A phenylalanine on a β-strand stands out in this site on the DUF2007 domain-containing protein from Sphingomonadales, with aliphatic side chains nearby and charged ones around them. None of these binders has been made or tested, so structures and binding effects alike are predictions.

The target: MPLVELVRLPNGAEAELLRGRLESAGVHAVCFDAGMNIAESVGLMIPVRIMVLDEDLGEARALMAEFGAE

The starting 91-residue minibinder: SSPVEAFAAYLRRERGYGIRLSEEMIAVMRDRPEKYGPEGIRALERFVRLLRDENASAEELVEAYKRAYELIEDDRAEIVAEVLRRRKAAQ

Co-folded model of the target and the binder:
């Protein structure tokens, strides 16, 4: 599939922050399921998914590793 | 606030992102009319209008979001992948 899941996050705010950081670093991303996550309030039933192009998955993962080291 | 109000607040906080993505999806869908029907496009257009409308209720906005994403559900990943490809090609 040309669109793949990078990561699942417990809430929409955290997901939008990561998406914004990825976009700033040159990796385009979108959030799936944000509406269901907000309605659940717990996040574990329907987590927010960050989706990227399959060809960008490696770069996105490398950026996430750099973000986590900060 | 209620779940509907909380989701509307989220959509409004991310208004720029939501409008941009919706308009990009509409463009992808319009380029392939043999593949994508007009109902999804109309629903996304309504969602954009309500997202821009400062007077829209939370209920109207959330319902428009849900209706649009219900109509495009089976094609959403493919549409969004093409949006992201177009963004990448433009940089």
């Amino acid at each position: 599939m040309p669109l793949v899941e990078l990561v699942r996050l417990p809430n929409g705010a955290e997901a939008e922050l990561l998406r914004g950081r990825l976009e700033s670093a040159g990796v385009h991303a979108v959030c799936f399921d944000a509406g269901m996550n907000i309605a659940e309030s717990v996040g574990l039933m329907i987590p927010v998914r960050i989706m990227v192009l399959d060809e960008d998955l490696g770069e996105a993962r490398a950026l996430m590793a750099e973000f986590g080291a900060e | 606030s209620s779940p509907v109000e909380a989701f509307a607040a989220y959509l409004r906080r991310e208004r720029g992102y939501g409008i941009r993505l919706s308009e990009e999806m509409i463009a992808v869908m319009r380029d392939r009319p043999e593949k994508y029907g007009p109902e999804g496009i109309r629903a996304l257009e309504r969602f954009v209008r309500l997202l821009r409308d400062e007077n829209a209720s939370a209920e109207e906005l959330v319902e428009a979001y849900k209706r649009a994403y219900e109509l495009i559900e089976d094609d959403r990943a493919e549409i969004v992948a093409e949006v992201l490809r177009r963004r990448k090609a433009a940089q």

The binder docks through helices 1 and 3, the latter covering that phenylalanine, Phe32. Substituted residues are always the binder's, and the partners they touch are the target's.

The first design makes L84I and K88R on helix 3, where Leu84 rests on His28, Val52 and Leu53, and Lys88 forms salt bridges with Glu55 and Asp56. The pair greatly weakens predicted binding. Arg88 keeps both bridges, but Ile84 trades Val52 for Val30, and helix 1 loses contacts. Isoleucine's β-branch may fit poorly, though neither substitution is isolated.

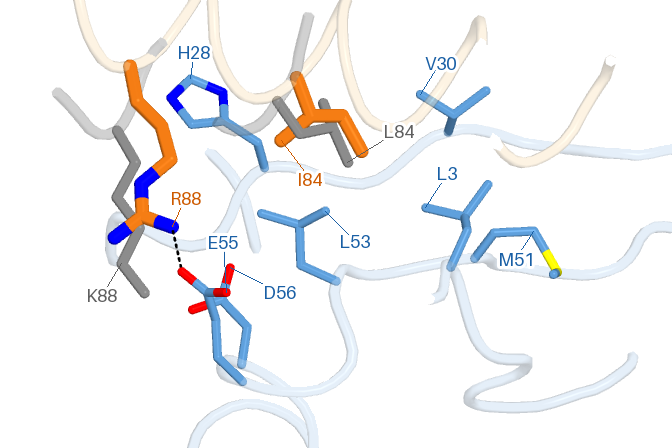
L84I and K88R near target His28, Leu53, Glu55 and Asp56, with old side chains gray, new ones orange and target residues blue. In every panel, a dashed line is a polar contact in that particular model; the text counts only contacts that most of the models share.

Y17R and R76Y replace a tyrosine that lies against Arg19 and hydrogen-bonds to the Cys31 backbone, and an arginine lying on Phe32. This design severely impairs modelled binding. No reliable docked arrangement emerges, so repulsion between binder Arg17 and target Arg19 is only a guess.

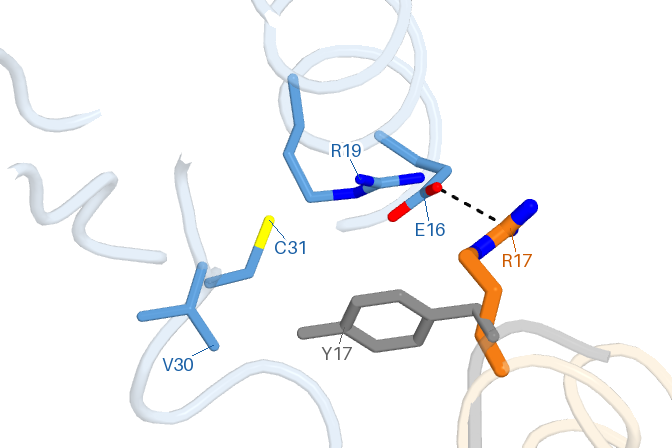
Y17R beside target Arg19 and Cys31.

R76N and L84F alter the Phe32 contact and the leucine over His28, Val52 and Leu53. Predicted affinity is about unchanged, and the start remains the running best. Asn76 still meets Phe32, while Phe84 gives up Val52 and adds Leu3, Ala29 and Val30. Packing lost by binder Leu21 and Val80 may offset those additions.

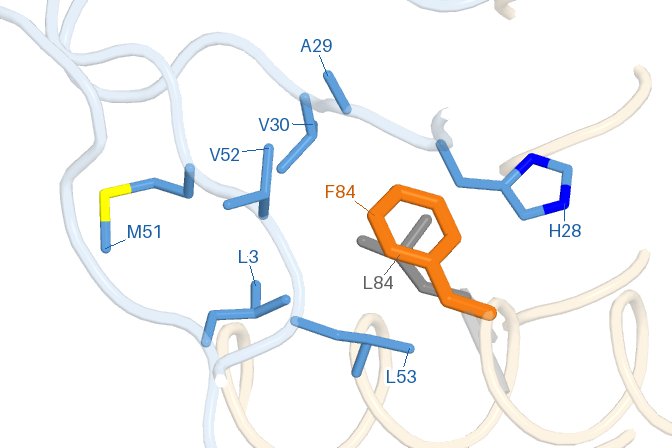
L84F among target Leu3, His28, Val30 and Leu53.

A77D and R87K change an alanine grazing Leu3 and Phe32, and an arginine that bridges to Glu23 and touches His28. In the prediction, this set outperforms the running best and is carried forward. Asp77 settles against Leu3, while Lys87 keeps His28 but loses the salt bridge. The contacts do not readily explain the gain.

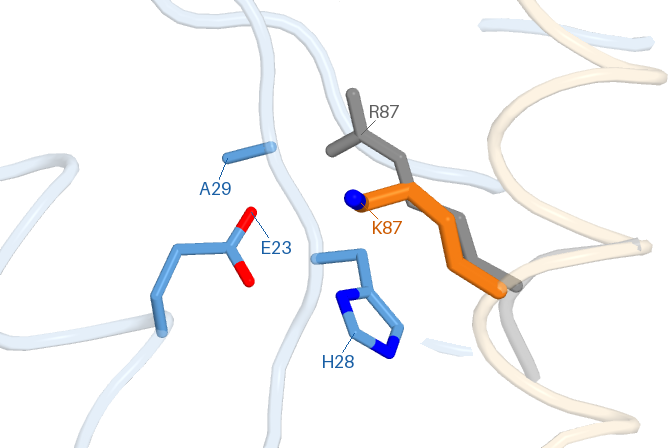
R87K near target Glu23 and His28.

D77W and Q91T replace that aspartate on Leu3 and the terminal glutamine, which hydrogen-bonds to His28. On this prediction, they would make binding weaker. Trp77 spreads across Met1, Leu3 and Met51, but Thr91 hardly reaches His28. The extra hydrophobic contact may not repay the lost hydrogen bond.

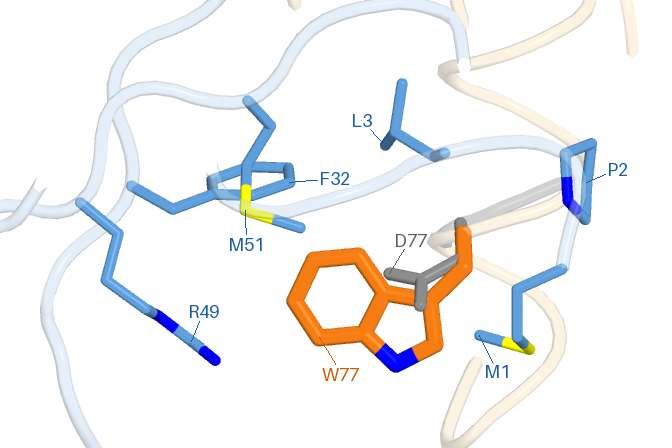
D77W by target Met1, Leu3 and Met51.

A81G and Q91N involve an alanine against Pro2 and Leu3, and the same glutamine on His28. Together they weaken computed binding. Asn91 keeps the hydrogen bond without the packing, Gly81 only brushes the surface, and binder Asp77 leaves Leu3. Glycine probably costs both a useful methyl group and some helix stability.

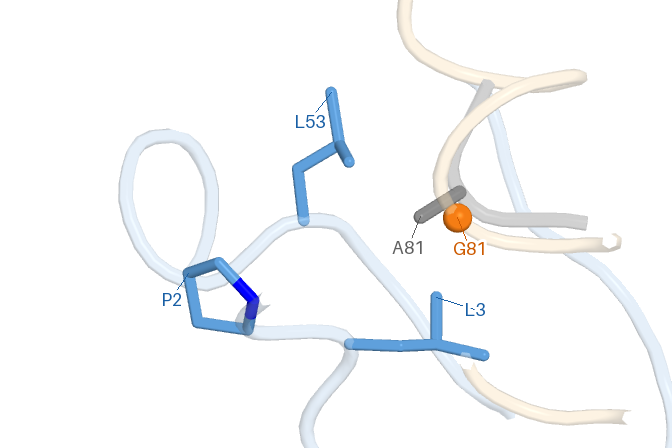
A81G facing target Pro2, Leu3 and Leu53.

L21G and L84Y exchange two leucines, one on Val30 and the other in the patch around His28, Val30 and Val52. The combination badly impairs predicted binding. There is no trustworthy pose to inspect, but stripping one hydrophobic side chain while pushing a hydroxyl into a largely nonpolar patch could be responsible.

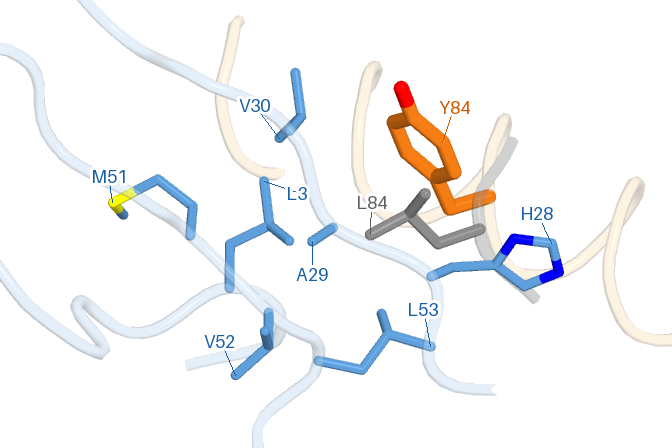
L84Y among target His28, Val30, Val52 and Leu53.

Y10L and L84I change a tyrosine now touching Gly12, plus that same Leu84. The modelled result is a loss in affinity. Leu10 retains Gly12, whereas Ile84 misses Ala29 and Val52, and binder Arg85 comes off Leu53. Binder Arg76 gains a salt bridge to target Asp33, apparently too little to compensate.

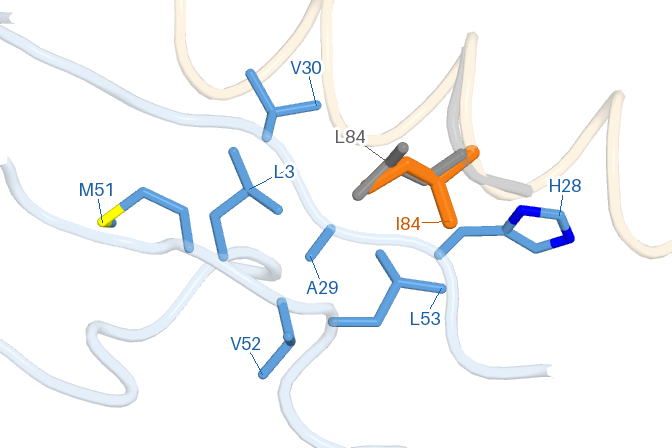
L84I near target Ala29, Val52 and Leu53.

E14H and K87R replace a glutamate close to the like-charged Glu16 and the lysine on His28. This set roughly matches the running best in predicted binding and is not kept. His14 touches Glu16 without the charge conflict, and Arg87 restores the Glu23 bridge. Perhaps water screens these charges enough that they matter little.

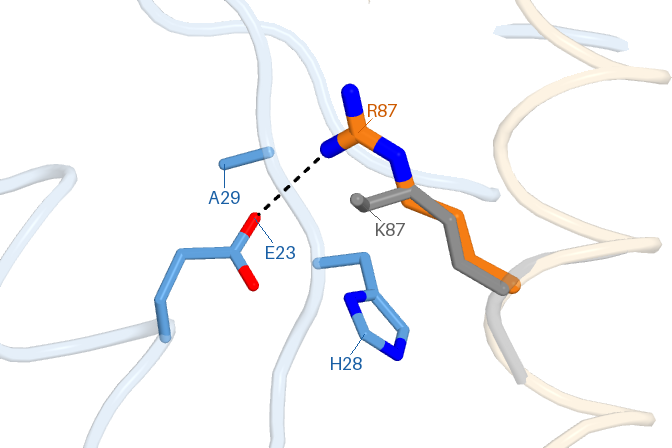
K87R beside target Glu23 and His28.

F7Y and K76R alter a phenylalanine on Ile38 and an arginine on Phe32 near the like-charged Arg49, or rather F7Y and R76K, since the arginine becomes lysine. They are predicted to make binding stronger, and both join the running best. Tyr7 hydrogen-bonds to Asp33 and the Gly35 backbone and lies against Ile46, while binder Tyr65 now meets Asp33. Lys76 keeps arginine's contacts, so the new hydroxyl is a plausible, unisolated explanation.

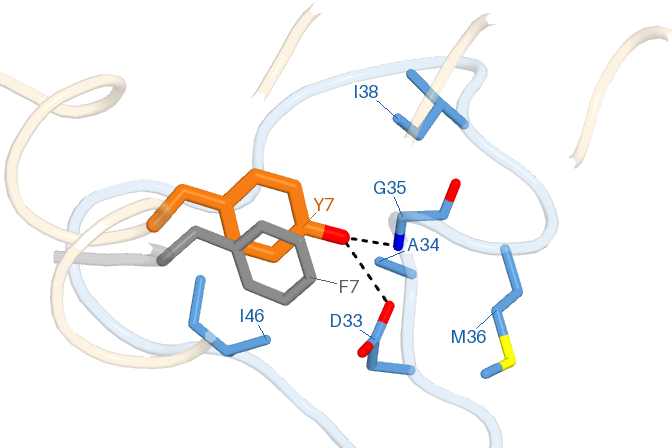
F7Y near target Asp33, Gly35, Ile38 and Ile46.

Y17L and Y65V remove two tyrosines: Tyr17 touches Glu16 and Arg19 and bonds to the Cys31 backbone, while Tyr65 bonds to Asp33 and touches Met36. The pair weakens predicted binding. Leu17 keeps only Arg19, Val65 makes no lasting contact, and binder Tyr7 loses its backbone bond. Shorter aliphatic side chains presumably cannot stand in for these hydrogen-bonding rings.

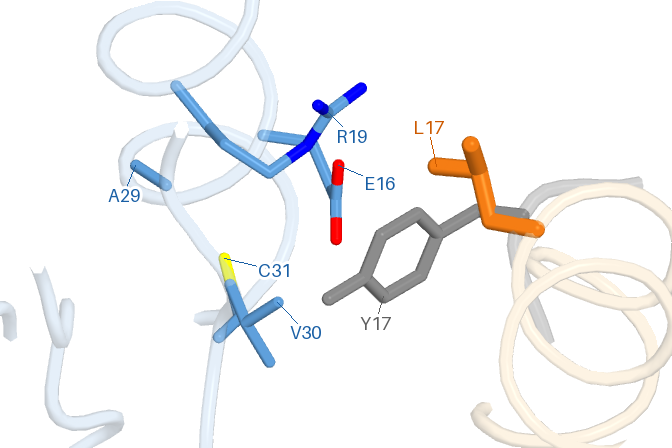
Y17L by target Glu16, Arg19 and Cys31.

Y65F and D77G trim the tyrosine bonded to Asp33 and the aspartate on Leu3. This design impairs computed binding. Both new residues merely skim their partners, and binder Tyr7 and Tyr10 lose contact with the Gly35 backbone and Ile46, respectively. Those same losses accompany Y65V, suggesting that the Tyr65 hydroxyl helps organize this region.

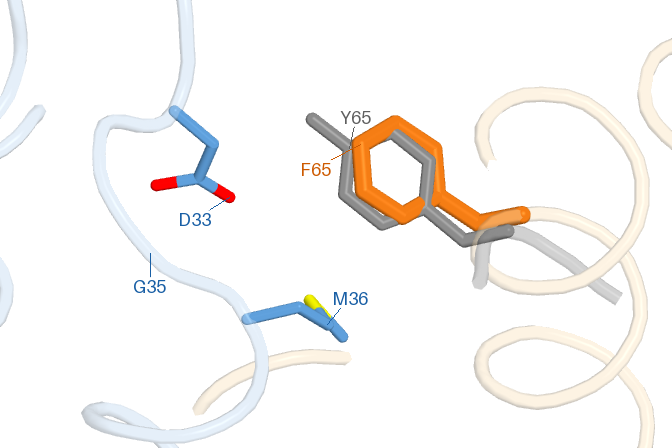
Y65F beside target Asp33 and Met36.

K76R and L84I revisit the lysine on Phe32 and the leucine on His28, Ala29, Val52 and Leu53. The prediction is a loss in affinity. Arg76 makes the same contacts as lysine, while Ile84 again loses Ala29 and Val52. Every design containing isoleucine here fares worse, which points to its shape.

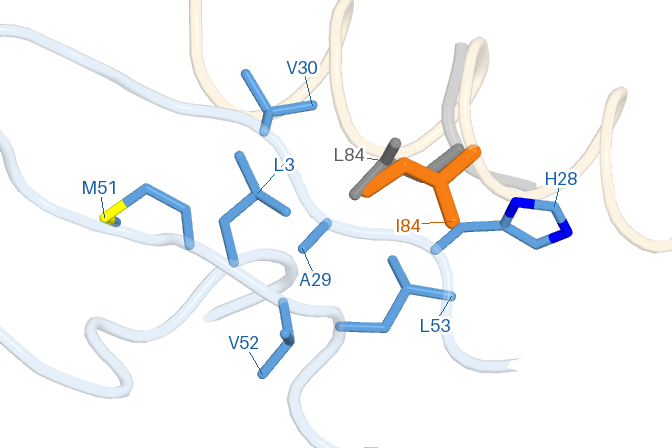
L84I among target His28, Ala29, Val30 and Val52.

P3A and V80A replace a proline with no stable partner and a valine against Leu3, Val30 and Phe32. As modelled, this set outperforms the running best and takes its place. Ala3 touches Glu40 and Ala80 keeps only Phe32, while binder Tyr69 gains Phe32 and binder Leu84 gains Val30. A smaller residue at 80 may let helix 3 seat better, although Ala3 could also contribute.

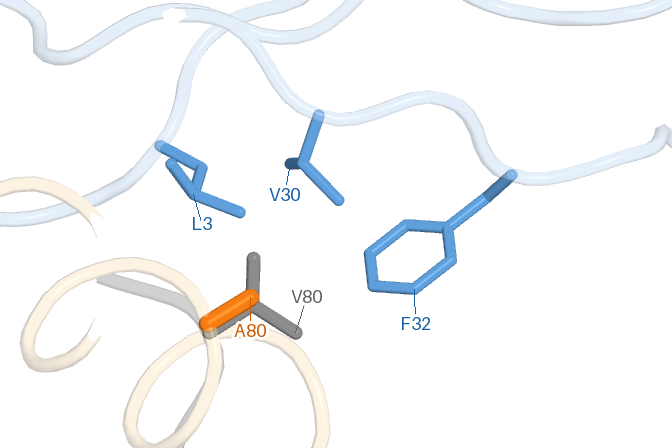
V80A facing target Leu3, Val30 and Phe32.

K76V and Q91M change the lysine near Phe32 and Arg49 and the glutamine bonded to His28. They would be expected to make binding weaker. Val76 keeps Phe32 and avoids the like charge, but binder Tyr69 leaves Phe32, and Met91 touches His28 without a hydrogen bond. Either loss could matter.

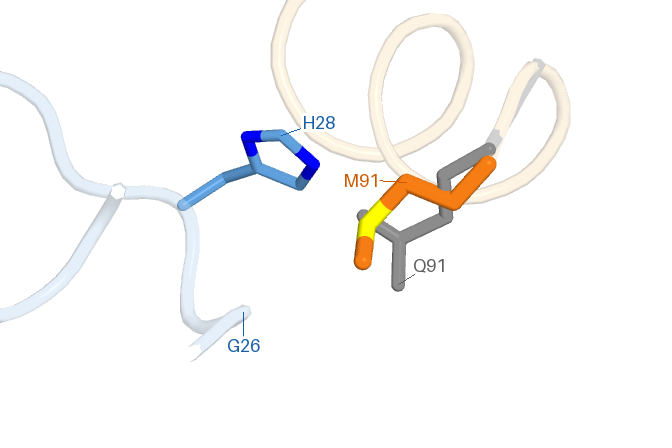
Q91M near target Gly26 and His28.

Y17F and A81M alter the tyrosine bonded to the Cys31 backbone and the alanine on Leu3. Together they sharply weaken predicted binding. Phe17 lies on Arg19 and Val30 with no backbone bond, and Met81 reaches Met1 and Pro2 instead of Leu3. The missing hydroxyl, the added bulk or both may be responsible.

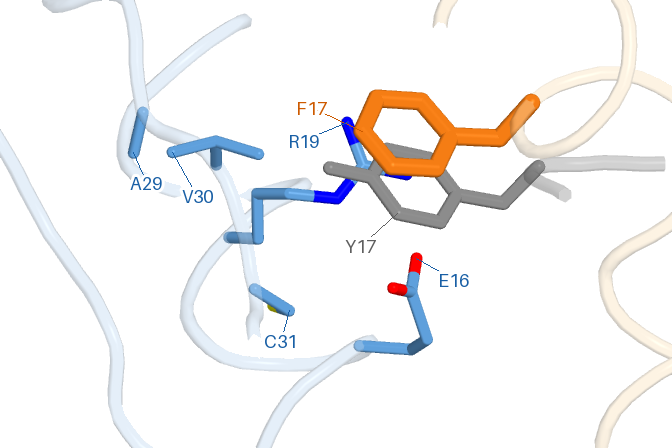
Y17F beside target Arg19, Val30 and Cys31.

The best design overall carries P3A, F7Y, R76K, A77D, V80A and R87K, and is predicted to bind far better than the start, with a confidently modelled interface: SSAVEAYAAYLRRERGYGIRLSEEMIAVMRDRPEKYGPEGIRALERFVRLLRDENASAEELVEAYKRAYELIEDDKDEIAAEVLRRKKAAQ

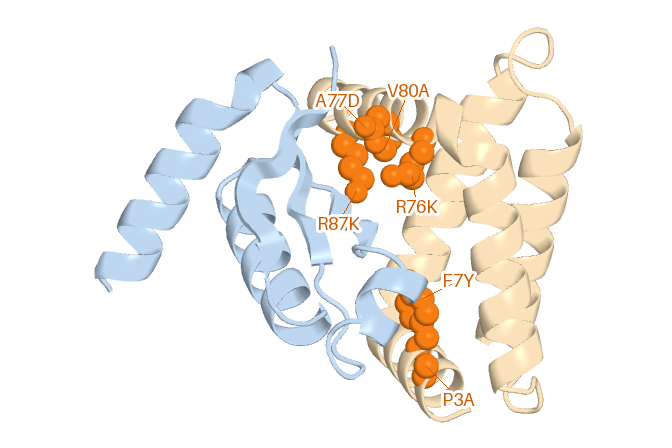
The final complex, with the target pale blue, the binder pale orange and side chains that differ from the start as orange spheres.

The predictions favor tyrosines at binder positions 7 and 65 to hydrogen-bond with target Asp33, and at 17 to reach the target's Cys31 backbone. On helix 3 they favor leucine at 84 in the target's His28, Val30 and Val52 patch, with phenylalanine apparently tolerated, and small alanines at 80 and 81 against target Phe32 and Leu3. Around that core, the favored binder has Lys76 on Phe32, Asp77 on Leu3, Lys88 paired with Glu55 and Asp56, and Gln91 bonded to His28.

They disfavor isoleucine at 84, glycine at contact positions and removal of the hydrogen-bonding hydroxyls, while tidier charge pairing brings no evident reward. Because the substitutions come in pairs, the lessons that recur across designs deserve the most trust.